# Fitting a helical minibinder to the toxin RelE

A protein surface that mixes charged and nonpolar groups poses a problem of chemical matching. Lysine and arginine offer salt bridges, but water competes for their charges, while nonpolar side chains need partners of the right shape. The site considered here, on the bacterial addiction module toxin RelE, presented both kinds of chemistry to a 69-residue binder. All structures and binding outcomes below were predicted by a computer model, not measured.

Target sequence: MMMKYESTEEFARDYKKLLKKFPSLAEDFEVNKQYRIELFHFQKIDSNSIFEIQGVGNTSDLRFFKVKKFQCKSLKGRGAKSGIRIVYAYSPAEQKITFLEIYYKADQENEDRQRIVNFLSATGELSKK

Starting binder: QLSPEEEQEEQERREDEEEERLGYTPQDAWLEIFEAIFRHYLENPGPGALEEFLRLSREVRPAFLDFFQ

A model of the two together, with the target as the first chain:
Amino acid sequence: MMMKYESTEEFARDYKKLLKKFPSLAEDFEVNKQYRIELFHFQKIDSNSIFEIQGVGNTSDLRFFKVKKFQCKSLKGRGAKSGIRIVYAYSPAEQKITFLEIYYKADQENEDRQRIVNFLSATGELSKK
Amino acid sequence: QLSPEEEQEEQERREDEEEERLGYTPQDAWLEIFEAIFRHYLENPGPGALEEFLRLSREVRPAFLDFFQ
């Protein structure tokens, strides 16, 4: 079974900036994708690290999640949870994950919910046609 | 009165502060993954459960060891 992955341009910019600060992130991202995101959505195994984002208009067709407890080698000395957060949209019907945001909590306390609202609105506008 | 969004954010902050205070480690975070896999298949036995447990455990172990090199 294969998960389809996409990223927004905003995510790509965030990721590029953080990669300069945390060089291990390229490897860490792939590992955390497997053992946080895929474990949760494919195997239905909850490692207490994937949280649905409340108050953003989740539907059965498109749901929004945040990854906590991201393991980052560059940040091992800064606490077990690293402070890296990833925000993504999950479409069960398409088996697709779209990455919307990655941020470091020392730089930004919470996700940018406007990205979620914009993404949902754009998807909803297309669906209404 | 807090919205569901604000309640989630405050709960997250409290959990983060408690884990930092208690000395939660990268080892603890990885052990949670192993424990979750083990618990899942212990509680959901059936055809193929052992094979899936072994497959996931074999895949997680190298990632864990690499992280702590």
């Amino acid at each position: 079974m294969m998960m389809k992955y996409e990223s927004t341009e905003e995510f790509a910019r965030d990721y590029k900036k953080l990669l300069k600060k945390f060089p291990s992130l390229a490897e860490d991202f792939e590992v955390n994708k497997q053992y946080r995101i895929e474990l949760f959505h494919f195997q239905k195994i909850d490692s207490n690290s994937i949280f649905e984002i409340q108050g953003v208009g989740n539907t059965s067709d498109l749901r929004f999640f945040k990854v906590k407890k991201f393991q980052c080698k560059s940040l091992k000395g800064r606490g077990a949870k690293s402070g890296i957060r990833i925000v993504y949209a999950y479409s069960p019907a398409e088996q697709k994950i779209t990455f919307l945001e990655i941020y470091y909590k020392a730089d930004q306390e919470n996700e940018d919910r406007q990205r979620i609202v914009n993404f949902l609105s754009a998807t909803g506008e297309l669906s209404k046609k | 009165q807090l919205s569901p969004e604000e309640e989630q954010e405050e709960q997250e902050r409290r959990e983060d502060e408690e884990e930092e205070r208690l000395g939660y480690t990268p080892q603890d975070a990885w052990l949670e993954i192993f424990e979750a896999i083990f618990r899942h298949y212990l509680e959901n036995p059936g055809p193929g459960a052992l094979e899936e447990f072994l497959r996931l455990s074999r895949e997680v172990r190298p990632a864990f060891l690499d992280f702590f090199q």

In the starting model, the binder's acidic helix 1 faced RelE residues K66, K68, R85, K105 and R113. Helix 2 lay across the target's R36, L39 and I45, and helix 3 reached from its Y35 to K76. Each step mutated the current lead, meaning the best design up to that point.

## Step 1: E5D/E32Y

E5D/E32Y gave a far poorer predicted binder than the start. Binder E5 had formed a salt bridge with RelE R113, and binder E32 another with RelE K69. Aspartate shortened one side chain and tyrosine removed the other's charge, so either pairing may have suffered. The variant could not be placed reliably, leaving its contacts unknown.

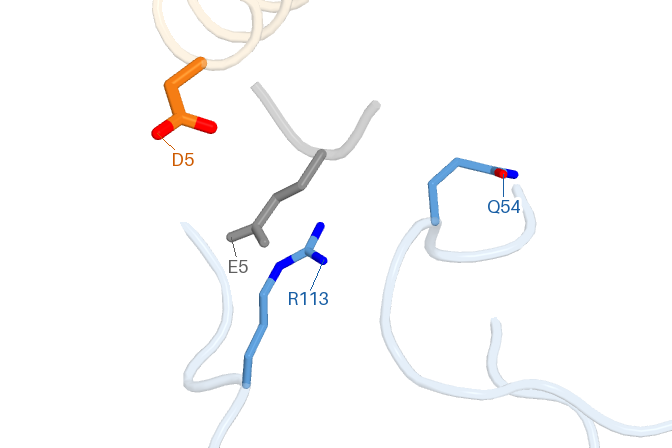
E5D near RelE Q54 and R113, with the variant laid onto the earlier pose (old side chain gray, new one orange, target residues blue). In every panel, a dashed line is a polar contact in that particular model; some don't hold up in repeat predictions, and the text doesn't count them.

## Step 2: E9L/E59Q

E9L/E59Q left predicted binding about the same and was not kept. Binder L9 still touched RelE N110 but could not form a salt bridge with R113. In helix 3, Q59 preserved the hydrogen bonds to RelE Q34 and Y35 and added packing against Y35. Neither negative charge appeared essential.

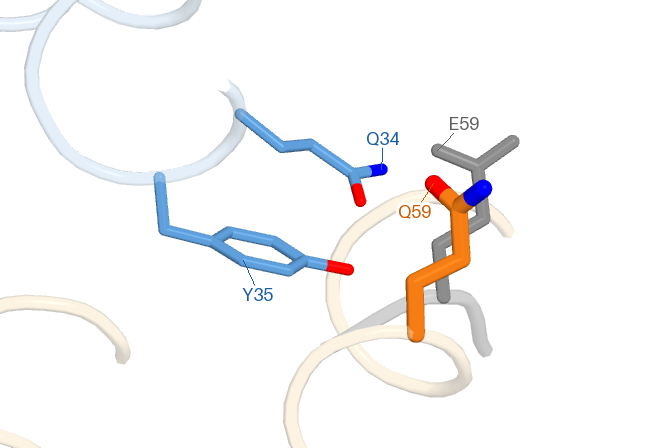
E59Q beside RelE Q34 and Y35.

## Step 3: L56F

L56F was expected to hurt binding. This helix 3 leucine had only grazed RelE L39, Q43 and I45. Phenylalanine settled against L39, but binder Y41 lost contact with RelE I45, and binder Y24 with RelE K81. The larger ring may have gained its contact at the expense of the fit elsewhere.

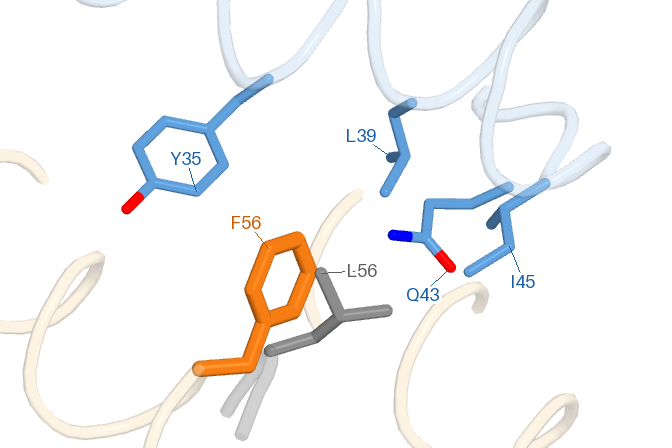
L56F among RelE Y35, L39, Q43 and I45.

## Step 4: P26E/A29E

By the model, P26E/A29E was less likely to bind. In helix 2, E29 gained a salt bridge to RelE R36, and E26 exchanged proline's contact with RelE A80 for a backbone hydrogen bond to Q71. However, binder D16 and E19 lost their salt bridges to RelE K81, and D16 also lost RelE K105. Extra acid facing a basic surface had rearranged the pairings without benefit.

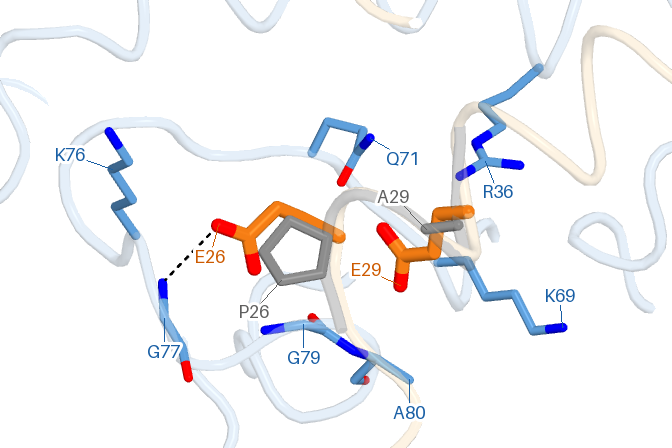
P26E and A29E with RelE R36, K69, Q71 and A80.

## Step 5: E12Y/I37L

E12Y/I37L produced a poorer predicted binder. Binder E12 had paired with RelE K66, while binder I37 had rested on RelE L39. One mutation replaced a charge with a phenol ring, and the other moved a side-chain branch. With no dependable structure for the complex, neither could be singled out.

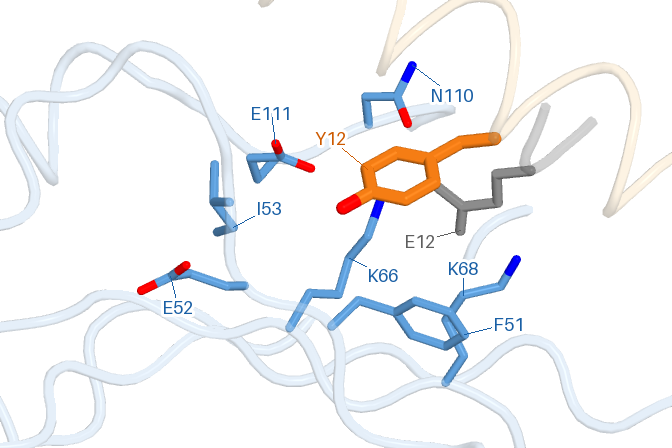
E12Y near RelE F51, K66 and K68.

## Step 6: E59M/V60I

E59M/V60I made little difference to predicted binding and was set aside. Binder M59 lay against RelE Q34 and Y35, giving up the hydrogen bond to Q34, while binder I60 kept valine's contacts. Both backbone hydrogen bonds to RelE Y35 survived, which may explain why the side chains could vary.

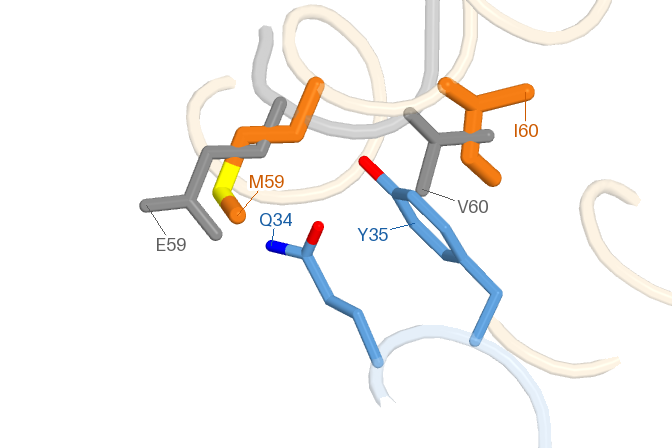
E59M and V60I beside RelE Q34 and Y35.

## Step 7: Q8M/E32A

The Q8M/E32A variant was less likely to bind, according to the model. Binder Q8 had hydrogen-bonded to the backbone of RelE E52 and Q54, a role methionine could not fill. Alanine likewise could not replace the salt bridge to RelE K69. Either loss was a plausible cause, although the variant's placement was too uncertain to tell.

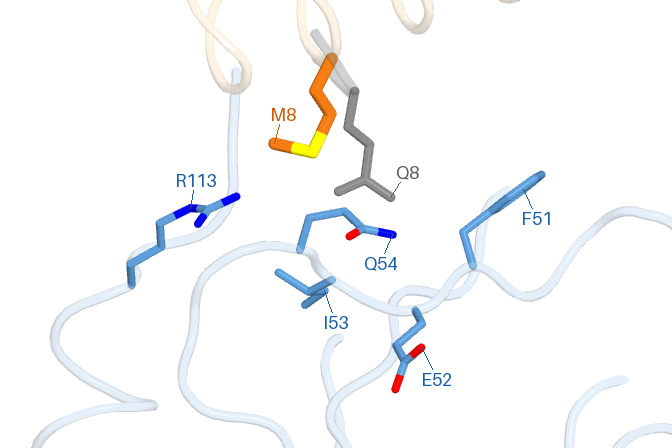
Q8M near RelE E52, I53 and Q54.

## Step 8: L56I/V60N

L56I/V60N was predicted to hurt, so the starting design remained the current lead. Binder V60 had packed against RelE Y35, with binder L56 near RelE L39. No trustworthy pose emerged. Asparagine may have been too polar for that contact, and isoleucine generally suits helices less well than leucine.

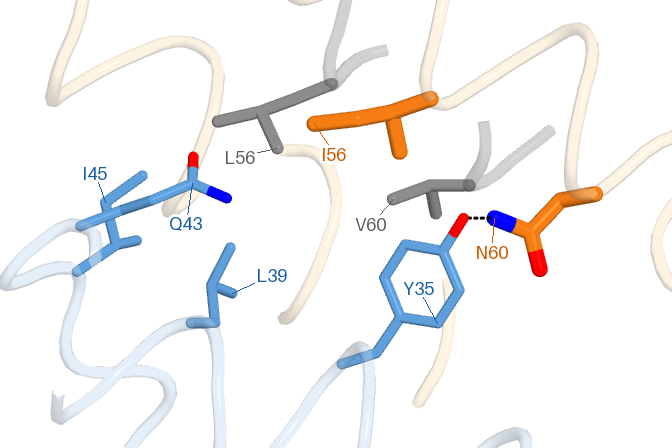
L56I and V60N with RelE Y35, L39, Q43 and I45.

## Step 9: E5Q/E12F

E5Q/E12F gave a better predicted binder and became the current lead. Binder Q5 stayed against RelE R113 without the salt bridge. Binder F12 traded the ion pair with RelE K66 for packing against F51, K66 and K68.

A lysine's charge sits at the end of a hydrocarbon chain, so lysines beside an aromatic ring can form a nonpolar patch. Covering that patch probably outweighed the lost salt bridges, although the mutations were not separated. Tyrosine had offered a similar ring in step 5, where its hydroxyl or the accompanying I37L may have interfered.

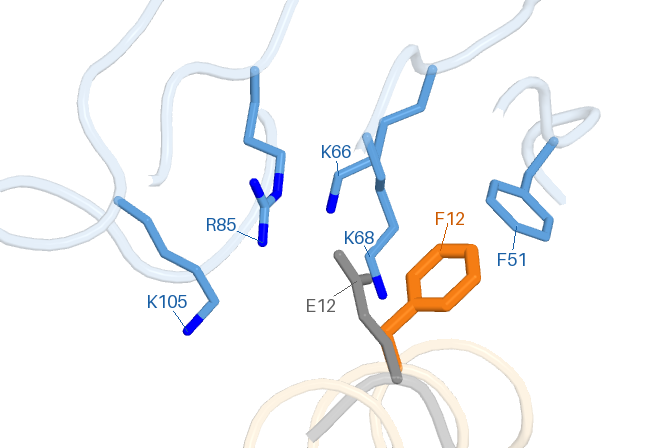
E12F with RelE F51, K66, K68, R85 and K105.

## Step 10: Q8S/D66Y

Relative to the new lead, Q8S/D66Y was a poorer predicted binder. Binder Y66 removed a like-charge approach to RelE E27 and hydrogen-bonded to D28, but surrendered the salt bridge to K73. The short binder S8 lost glutamine's hydrogen bonds to the backbone of RelE E52 and Q54. Together with step 7, this suggested that those bonds mattered.

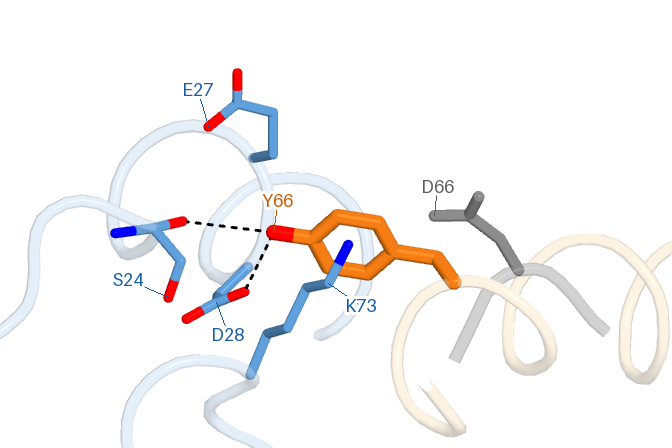
D66Y near RelE E27, D28 and K73.

## Step 11: F12S/H40L

F12S/H40L made binding far less likely in the model, which found no reliable arrangement for the complex. Serine was presumably too small and polar to cover RelE F51 and the neighboring lysines. Binder H40 had also rested on RelE I45, so its replacement may have contributed.

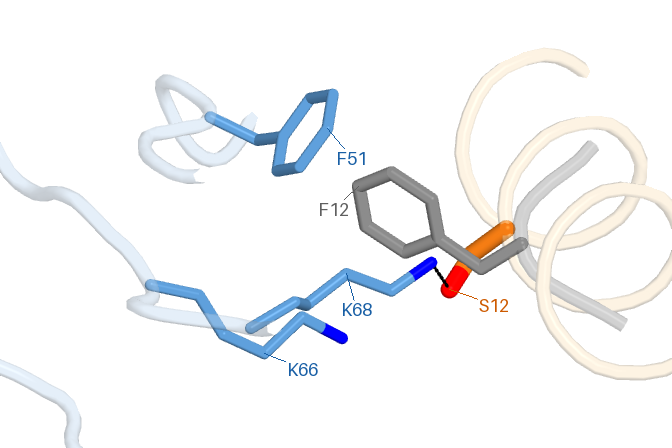
F12S near RelE F51, K66 and K68.

## Step 12: E32D/A36L

E32D/A36L was expected to hurt binding greatly. Binder D32 kept the negative charge but lost the salt bridge to RelE K69, suggesting that reach mattered. The bulkier binder L36 touched RelE D46 as well as S47, while binder Y41 and L56 lost contact with RelE I45 and Q43, respectively. Crowding at helix 2 was therefore another possible cause.

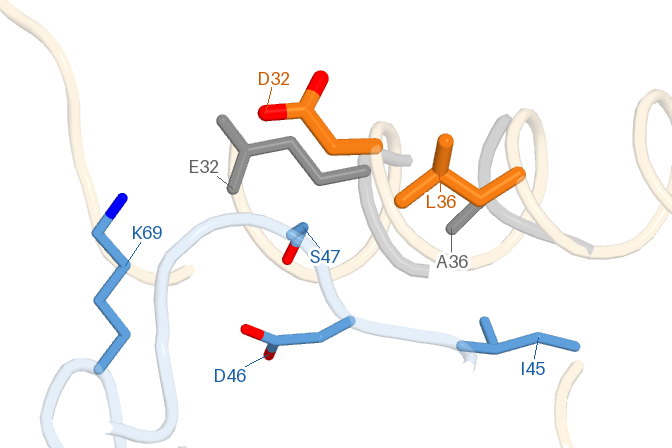
E32D and A36L with RelE I45, D46, S47 and K69.

## Step 13: Y24F/A36E

Y24F/A36E yielded a poorer predicted binder. In the binder's loop, F24 stayed against RelE K69 but lost both packing and a backbone hydrogen bond with A80. Binder E36 brought an acid against RelE D46, and the same contacts with RelE I45 and Q43 disappeared as in step 12. That repetition hinted at limited room around position 36.

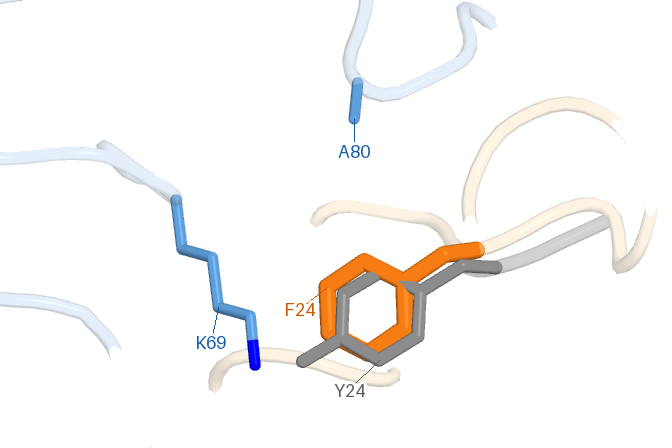
Y24F beside RelE K69 and A80.

## Step 14: R61F

R61F was expected to help binding and was carried forward. Neither arginine nor phenylalanine at this helix 3 position made a lasting contact with RelE. The gain belonged to this single mutation, but the contacts did not explain it. An effect on the binder's own fold or net charge was possible.

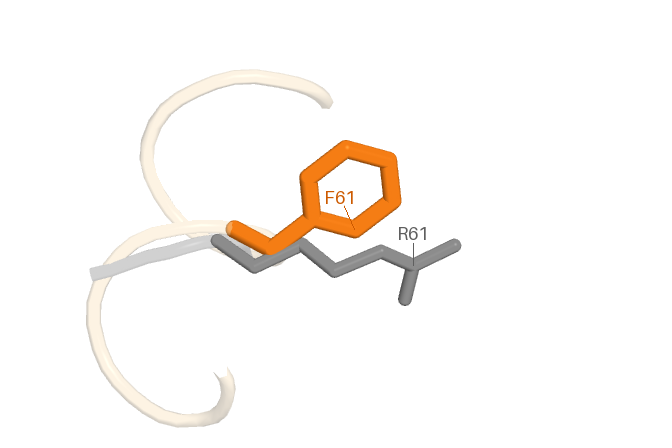
R61F, with no RelE residue close enough to be drawn.

## Step 15: F12M/E15Q

F12M/E15Q was about as likely to bind as the current lead, by the model, and was not adopted. Binder M12 covered RelE F51, K66 and K68, while binder Q15 replaced a salt bridge to RelE K68 with a hydrogen bond. The patch seemed to accept a large nonpolar side chain even without a ring.

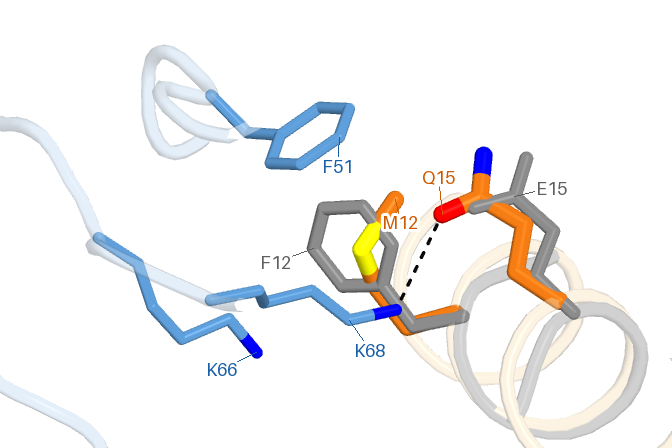
F12M and E15Q with RelE F51, K66 and K68.

## Step 16: Q27L/P62D

Q27L/P62D produced a better predicted binder, which became the current lead. Neither position, in helices 2 and 3 respectively, engaged RelE steadily before or after. Elsewhere, binder E59 altered its hydrogen bonding to RelE Y35, and binder I37 lost contact with RelE L39. These shifts offered no clear reason for the gain.

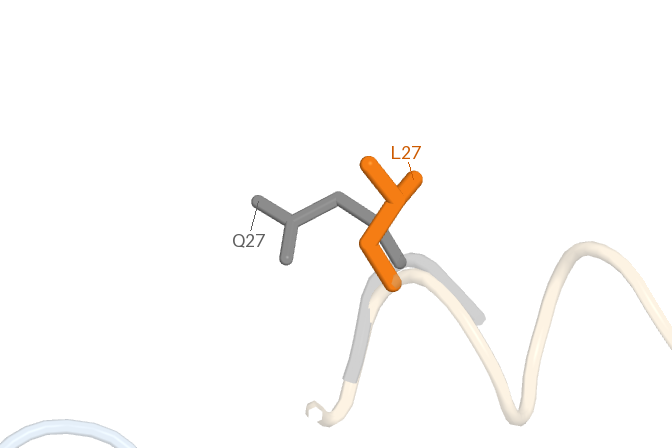
Q27L, with no RelE residue near enough to be shown.

## Step 17: Q5E/F12E

Q5E/F12E, the reversal of step 9, gave a far poorer predicted binder. The salt bridges to RelE R113 and K66 returned, but the packing around F51 vanished, and binder D16 lost its pairing with RelE K105. The neutral pair was thus preferred in a second background, probably because exposed ion pairs could not make up for lost nonpolar burial.

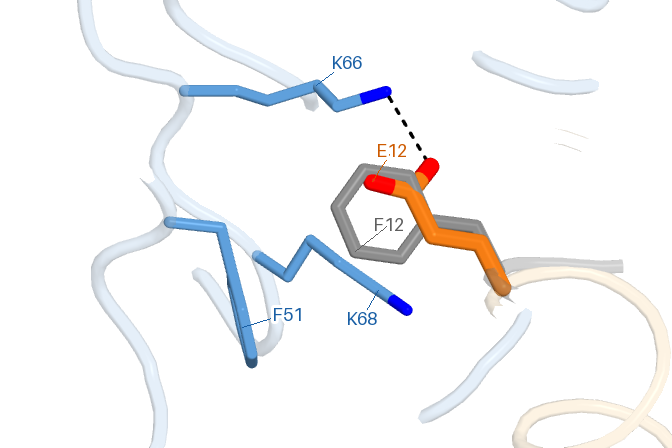
F12E near RelE F51, K66 and K68.

## Step 18: Y24I/F68Y

Y24I/F68Y was less likely to bind in the model and was discarded. Binder Y24 had lain against RelE K69 and K81, whereas isoleucine only brushed the target's G79 and A80. Binder E19 also lost its salt bridge to RelE K69. Closer packing of binder Y68 against RelE K76 apparently did not compensate.

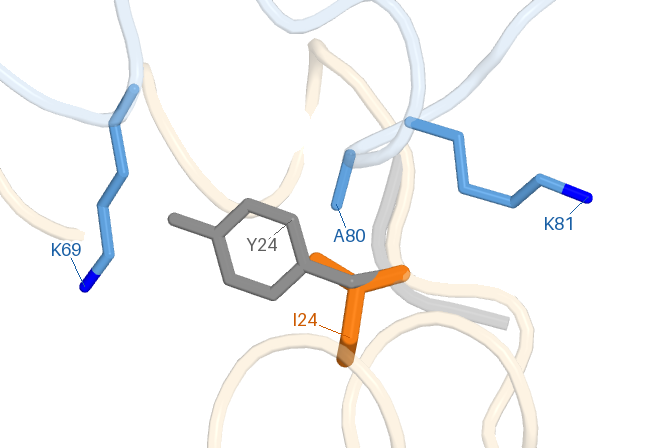
Y24I near RelE K69, A80 and K81.

## The final design

The lead from step 16 was the best overall and a far better predicted binder than the start, with a confidently modelled interface. It carried E5Q/E12F/Q27L/R61F/P62D.

Final sequence: QLSPQEEQEEQFRREDEEEERLGYTPLDAWLEIFEAIFRHYLENPGPGALEEFLRLSREVFDAFLDFFQ

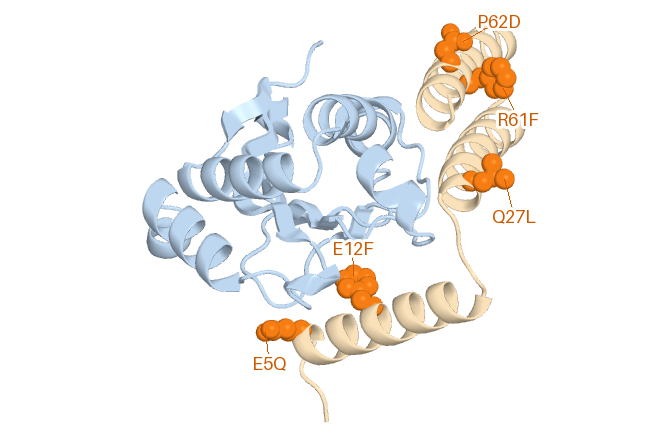
The final complex, with RelE pale blue, the binder pale orange and the side chains that differ from the start as orange spheres.

## What RelE wants from a binder

In helix 1, the predictions favored a large nonpolar residue at position 12, phenylalanine or methionine, against RelE F51, K66 and K68, together with glutamine at position 5. Around it, binder Q8 bonded to the target backbone, and binder D16 paired with RelE K68, R85 and K105. Charge appeared dispensable at binder positions 9 and 15.

In the loop and helix 2, the favored designs kept tyrosine at 24, a glutamate at 32 long enough to reach RelE K69, a small alanine at 36, and I37 and H40 near RelE I45. Helix 3 covered RelE Y35 with leucine at 56, valine or isoleucine at 60 and a tolerant position 59, while its D66 and F67 met RelE K73. Most of these preferences were inferred from paired mutations or from contacts alone. Away from the interface, F61 and the L27/D62 pair were favored for reasons that remained unclear.

The predictions argued against phenylalanine at 56 and added acids at 26 and 29 together. They also disfavored variants that put serine or glutamate at 12, replaced Q8, Y24 or E32, or enlarged position 36. A new contact or salt bridge was no guarantee of better predicted binding, particularly when it displaced packing that already fitted.